The target is a DUF1798 family protein from Amphibacillus. Its site is a mostly helical surface with adjoining loops, where aromatic and aliphatic side chains lie among charged ones.

Target sequence: MKGKMPMLYKLTDQLQVASLKLRDRFLHHEAPEDPRDSDFFQMVKAETEPYFNLVAKWEELALDAVKSRKVIVHPQQIEATRENFELILLHSYYIDEKPKKFMELVQAIDYVCQQIKY

The starting binder is a nanobody: QLQLVESGGGLVQAGGSLRLSCTASGFANTMGWFRQGPGKEREFVASIFSIPGITYYADSVKGRFTISRDNAKNTLYLQMNSLKSEDTAVYYCATSKFLFSDGIDPSDVRYWGKGTRVTVSS

Predicted starting complex, target first:
Amino acid sequence: MKGKMPMLYKLTDQLQVASLKLRDRFLHHEAPEDPRDSDFFQMVKAETEPYFNLVAKWEELALDAVKSRKVIVHPQQIEATRENFELILLHSYYIDEKPKKFMELVQAIDYVCQQIKY
Amino acid sequence: QLQLVESGGGLVQAGGSLRLSCTASGFANTMGWFRQGPGKEREFVASIFSIPGITYYADSVKGRFTISRDNAKNTLYLQMNSLKSEDTAVYYCATSKFLFSDGIDPSDVRYWGKGTRVTVSS
Repeated sequence: MKGKMPMLYKLTDQLQVASLKLRDRFLHHEAPEDPRDSDFFQMVKAETEPYFNLVAKWEELALDAVKSRKVIVHPQQIEATRENFELILLHSYYIDEKPKKFMELVQAIDYVCQQIKY
Repeated sequence: QLQLVESGGGLVQAGGSLRLSCTASGFANTMGWFRQGPGKEREFVASIFSIPGITYYADSVKGRFTISRDNAKNTLYLQMNSLKSEDTAVYYCATSKFLFSDGIDPSDVRYWGKGTRVTVSS
């Protein structure tokens, strides 16, 4: 448990940095001409694997910290943050969401990350 | 914990149609249908990678079955047409462990539904 809190804080910082990189990608790329293209799918899968691994490990450690009362957030906020991050991961490559909605997801992720860092 | 509840199974004559539904209690981008016939292994039927809407089908059902999803209702559908006796099985709704998955491999399934039985009479 002790060694997990420094890792949680590190991953939380990395998740916030990743969210901004995904926002930058969303703002500077256009939707694929054919979203069903298999080469595009494989490229996205390969590029996003590190982000998926990051958020999965982050969720595991964050839920453990909530269970042991090391951070004061509800477990549902942790689960929603993982889901929101997965959504921006998809939207940042397929460019299939409105900018206002995308930014709301990013803001929601950042809010929970800030609550953990206390 | 994500819950999957299937419905729509039943008895139908060969050549007939049936529509299966599966309601999920939470987000999963890749969902699909598997089936297990009498004395057989559980096999892939169809899946959908919902954002952006890529579908996959087993060769045995291609052209006869259509998978779709209502994201607002978090509900997965399988429209089964031109049913054959070999389509008789328990049909299971499934979600993938992974965000980017075609949903074909049963070992990558995270959550299974309890199943709904389809019987095709000759």

Numbering runs sequentially along each chain and follows no antibody scheme. Every structure here, like every gain, loss or tie, is a computational estimate and has not been measured. Each design is built on and compared with the baseline, the best design so far.

The first design combines N29L and I54Y. Binder N29 rests against target L90, and I54 against target R36. The pair comes out far behind in the prediction. No reliable pose emerges, so contacts cannot show which mutation is responsible.

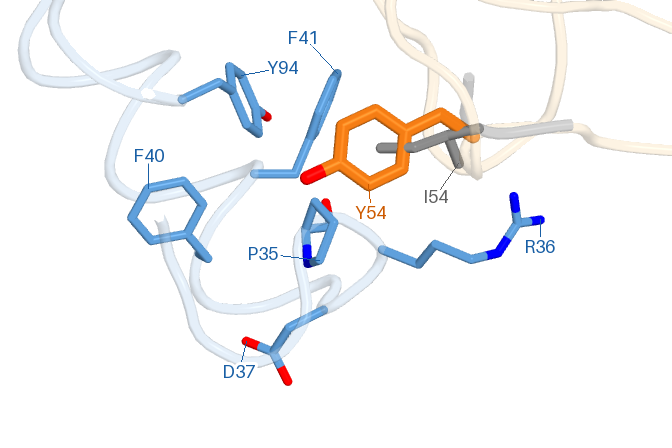
I54Y is overlaid on the baseline pose near target R36, F41 and Y94, with the old side chain gray, the new one orange and target residues blue. Only one of the repeated predictions is pictured each time, with dashes for its possible hydrogen bonds; the description keeps to bonds found in a majority of the models.

F49S and I54Q replace a ring lying against target F41, L90 and Y94, and the isoleucine beside target R36. The prediction puts this design far behind, with no convincing placement. Lost hydrophobic packing is a plausible cause, at either position or both.

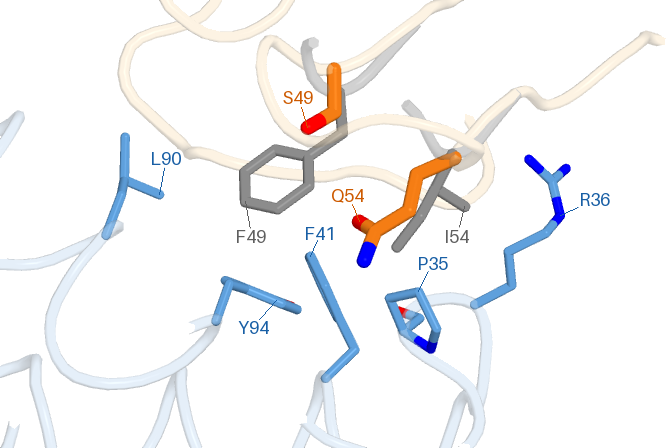
F49S and I54Q are placed on the baseline pose among target R36, F41, L90 and Y94.

G53K alters a glycine whose backbone hydrogen bonds to target R36, while Y56E alters a tyrosine that grazes target F41. Together they come out behind. Binder K53 only brushes R36, E56 finds no lasting partner, and L99 leaves target E86. The missing hydrogen bond may contribute.

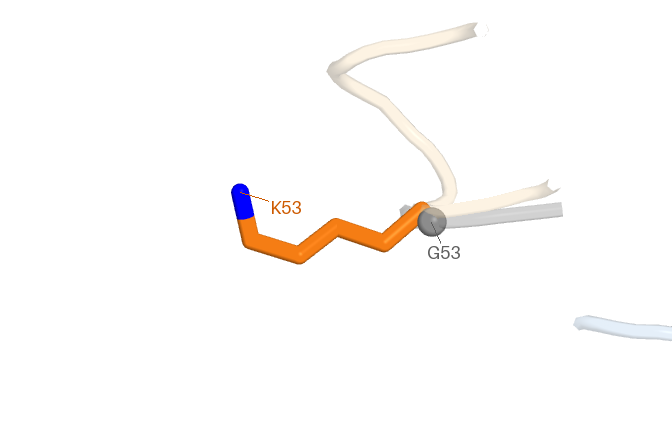
G53K is shown with no target residue near enough to draw.

S50A removes the hydroxyl from a serine that has no steady contact with the target. It falls behind in the prediction. The alanine makes no lasting contact either, but binder P52 gains target F41 and binder F27 loses its packing on target E83, suggesting an indirect effect on loop position.

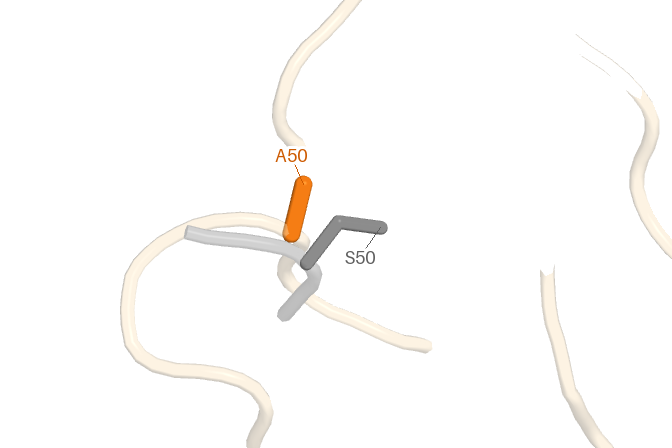
S50A appears without any nearby target residue.

F27N and Y56L replace two aromatics: F27 sits on target E83 and L87, and Y56 skims target F41. This design lands far behind and has no dependable pose. Losing the F27 ring could be costly, although the mutations are not separated.

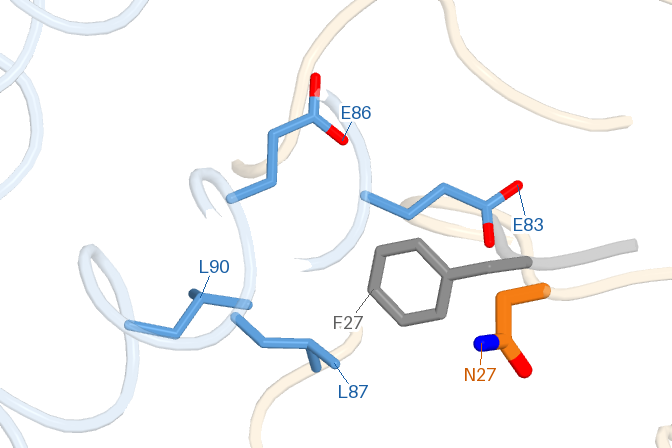
F27N is superimposed on the baseline pose beside target E83, E86, L87 and L90.

L99W and F100L change two neighbors in the binder. L99 lies against target F52, E86, L89 and L90, and F100 against target F41, V44, K45, T48 and L90. The pair comes out far behind in the prediction, and its placement on the target is uncertain. Tryptophan may be too bulky for the first position, or leucine too small to fill the second.

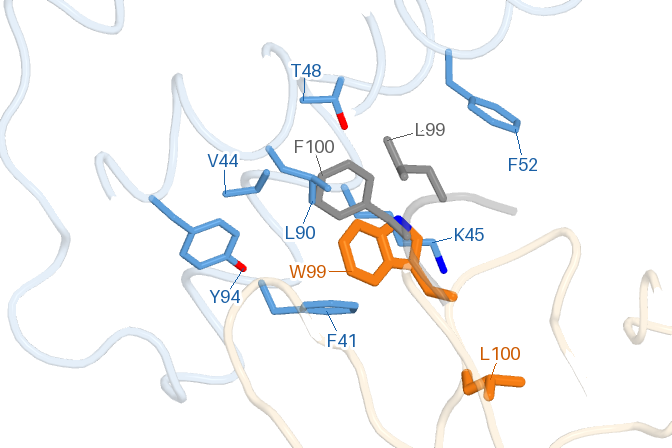
L99W and F100L are laid onto the baseline pose among target F41, V44, K45, F52 and L90.

G53P is paired with F98G. The glycine makes the backbone hydrogen bond to target R36, and the phenylalanine only just reaches target F52. The design comes out ahead in the prediction, and both mutations enter the baseline. Binder P53 keeps the hydrogen bond and also packs against R36, while G98 remains a marginal contact. Binder F27 gains target L90, and binder P52 gains target F41. Proline may steady its loop, but either mutation could account for the gain.

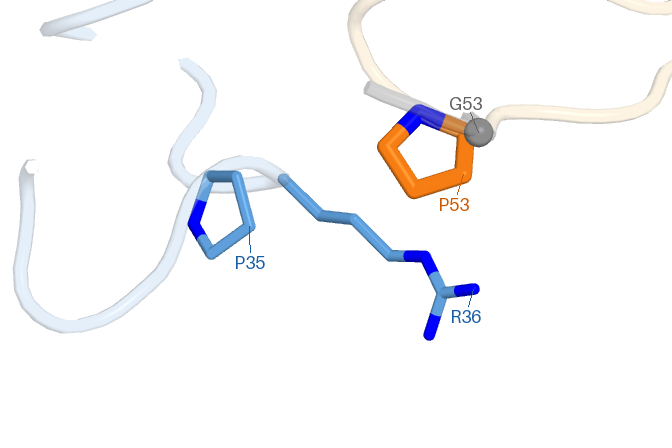
G53P is shown beside target P35 and R36.

L99Y enlarges a leucine nestled among target F52, E86, L89 and L90. In the prediction it finishes far behind. The tyrosine keeps only F52 and L90 of those partners, and binder F27 and F100 both lose target L90. The bulkier ring probably fits poorly and displaces its neighbors.

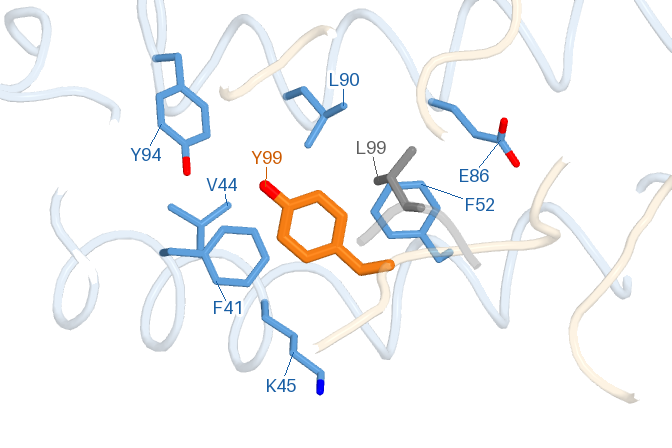
L99Y is surrounded by target residues including F41, F52, E86 and L90.

R110N removes a positive charge that sits close to another, target R82. The result is far behind the baseline. Asparagine makes no steady contact. Binder F27 gains a backbone hydrogen bond to target E83 but loses target L90, and binder L99 slides from target F52 and E86 to F41 and K45. This rearrangement may outweigh any relief of repulsion.

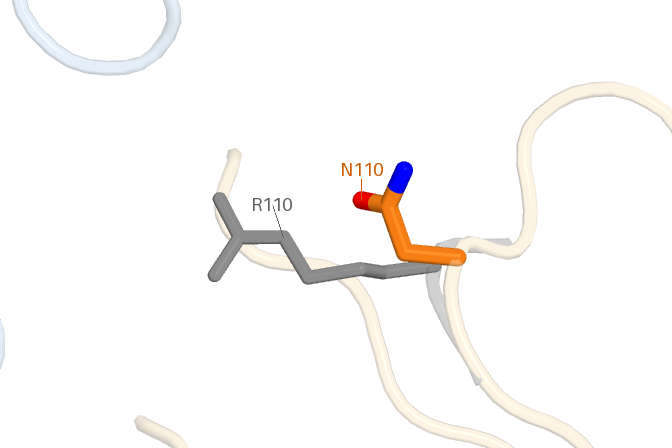
R110N is shown with the old binder laid onto the new pose and no target residue in range.

I54Q with R110E changes an isoleucine now lightly touching target R36 and F41, and reverses the charge beside target R82. The combination comes out far behind, even though E110 forms a salt bridge with R82 and Q54 packs against R36. Binder P53 loses its hydrogen bond, and L99 again leaves target F52. Both replacements of R110 accompany this shift, so arginine may help maintain the pose.

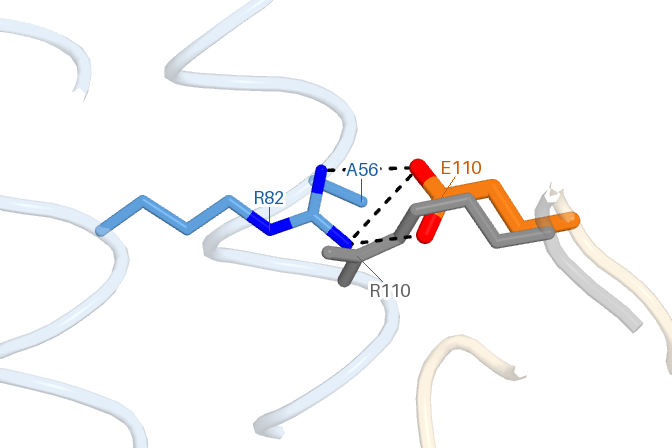
R110E appears near target A56 and R82, with the old binder laid onto the new pose.

P52A and L99Q change the binder proline against target F41 and Y94, and the leucine against target F52, E86, L89 and L90. The prediction leaves them far behind, without a credible pose. Both mutations give up nonpolar surface, which is the likely cost.

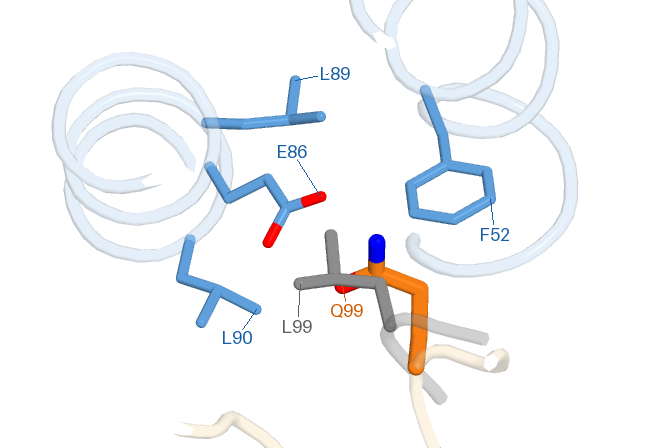
L99Q is set on the baseline pose beside target F52, E86, L89 and L90.

S50A returns alongside Y111H, at two positions with no stable target contact. This design comes out ahead, and both mutations are carried forward. Binder A50 still touches nothing steadily, and H111 grazes target R82. Binder K97 gains packing on target F52 and a hydrogen bond to target N53, while L99 loses target F52 and E86. S50A alone fell behind on an earlier baseline, so the difference may lie in Y111H or the changed background.

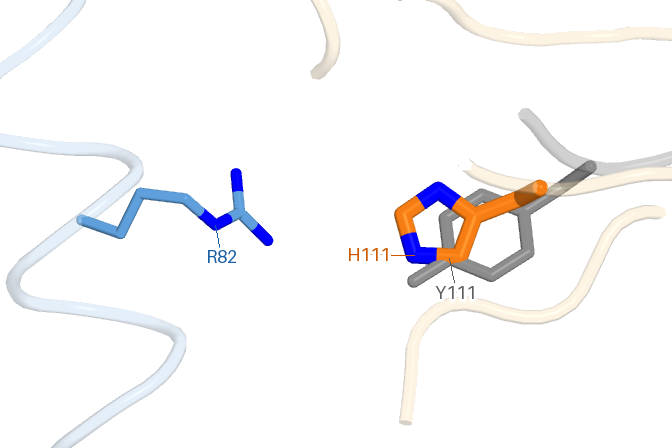
Y111H is shown next to target R82.

G103P replaces a glycine that has no regular partner on the target. It moves ahead in the prediction and joins the baseline. The proline also makes no steady contact, but binder F27 gains target L90 and a backbone hydrogen bond to target E83. Binder L99 regains target F52 as K97 lets go of target F52 and N53. A stiffer loop may favor this arrangement.

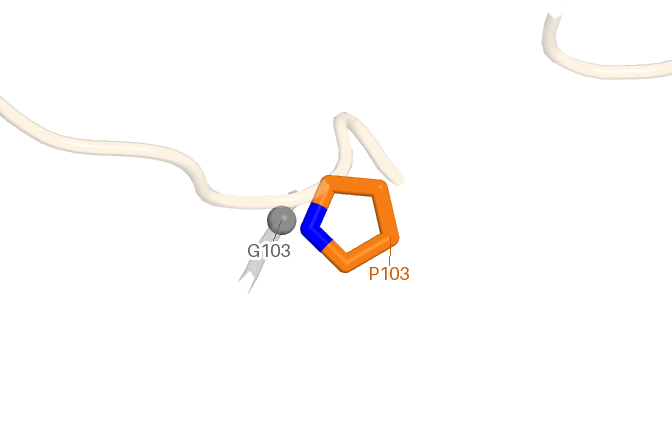
G103P is shown with no target residue close enough to include.

I51N and F100D put polar groups where I51 meets target L90, Y94 and D96, and where F100 meets target F41, V44, K45 and L90. The design comes out far behind and cannot be placed with confidence. These largely hydrophobic surfaces probably offer an amide and a carboxylate little in return for shedding water.

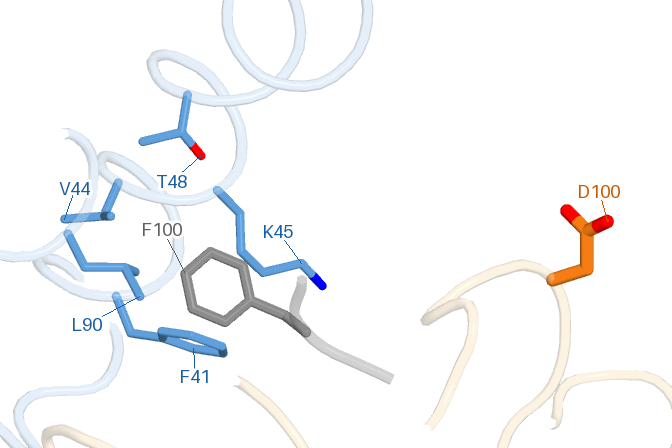
F100D is overlaid on the baseline pose among target F41, V44, K45, T48 and L90.

G98R and L99D change a glycine at the edge of target F52 and the leucine on target F52, E86 and L90. Their predicted standing is far behind. Binder R98 makes a salt bridge to target E49 and a hydrogen bond to target N53, and R110 pairs with target E86. However, D99 retains only target F52, and F27 loses its hydrogen bond and target L90. The new polar links apparently fail to compensate.

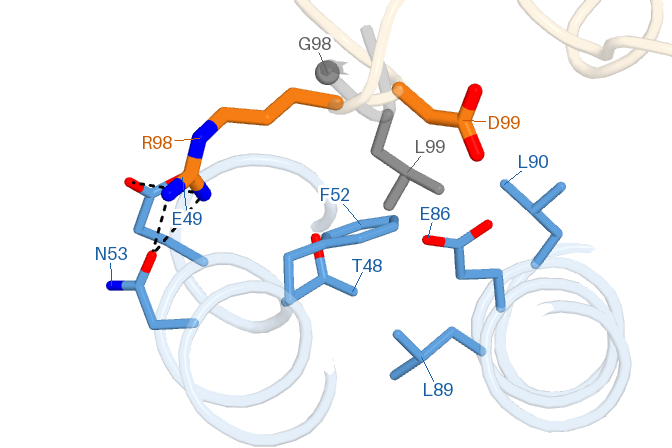
G98R and L99D appear with target residues including E49, F52, N53 and L90.

G26Y and K97F introduce rings where G26 brushes target E83 and K97 brushes target F52. The prediction places the pair far behind. Both rings make only glancing contacts, near target R82. Binder F27 loses its hydrogen bond and target L90, and P53 stops packing against target R36, so the added bulk may disturb the existing fit.

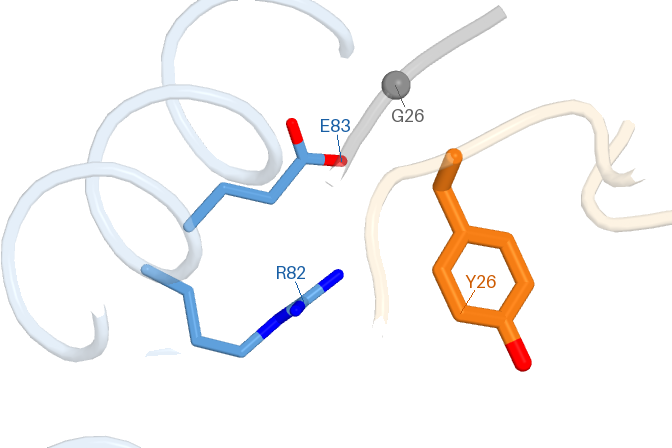
G26Y is shown beside target R82 and E83.

I51R puts a long, charged side chain where isoleucine touches target L90, Y94 and D96. It comes out about level in the prediction and is not retained. Arginine preserves that packing, probably through its aliphatic stem, and adds a salt bridge to target D96 with no evident net benefit.

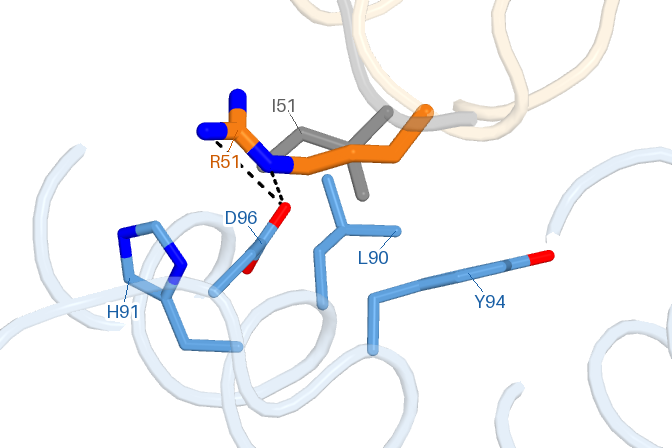
I51R is shown among target L90, H91, Y94 and D96.

The best design overall carries S50A, G53P, F98G, G103P and Y111H. It comes out far ahead of the starting nanobody, with a confidently predicted interface.

Its sequence is: QLQLVESGGGLVQAGGSLRLSCTASGFANTMGWFRQGPGKEREFVASIFAIPPITYYADSVKGRFTISRDNAKNTLYLQMNSLKSEDTAVYYCATSKGLFSDPIDPSDVRHWGKGTRVTVSS

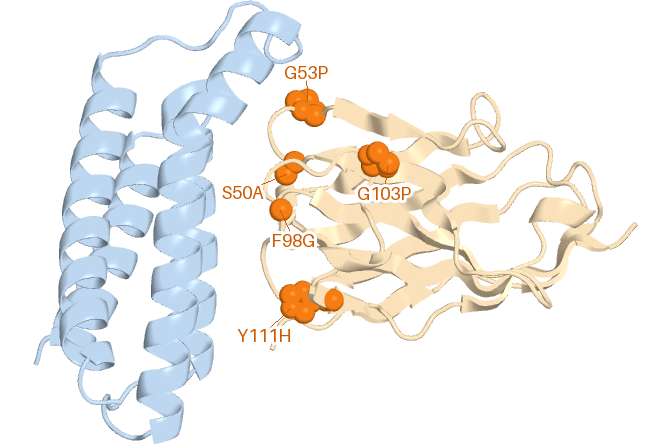
The final complex has the target in pale blue and the binder in pale orange, with side chains changed from the start as orange spheres.

Against this target, the predictions favor hydrophobic coverage of target F41, F52, L90 and Y94. Binder L99 is the clearest preference: tyrosine alone falls far behind, as do tryptophan, glutamine and aspartate in combinations. Aromatic F27, F49 and F100 and compact P52 also carry the binder's interface, although the evidence for keeping them comes from paired mutations. Binder position 51 accepts isoleucine or arginine, both able to supply nonpolar packing.

The predictions also favor backbone hydrogen bonds from binder positions 53 and 27 to target R36 and E83 respectively, proline at binder 103, and the binder pairing of P53 with G98. They favor keeping binder R110 despite the like charge beside it. They argue against small polar residues in the hydrophobic center, added rings at binder 26 and 97 together, and salt bridges gained at the expense of established packing.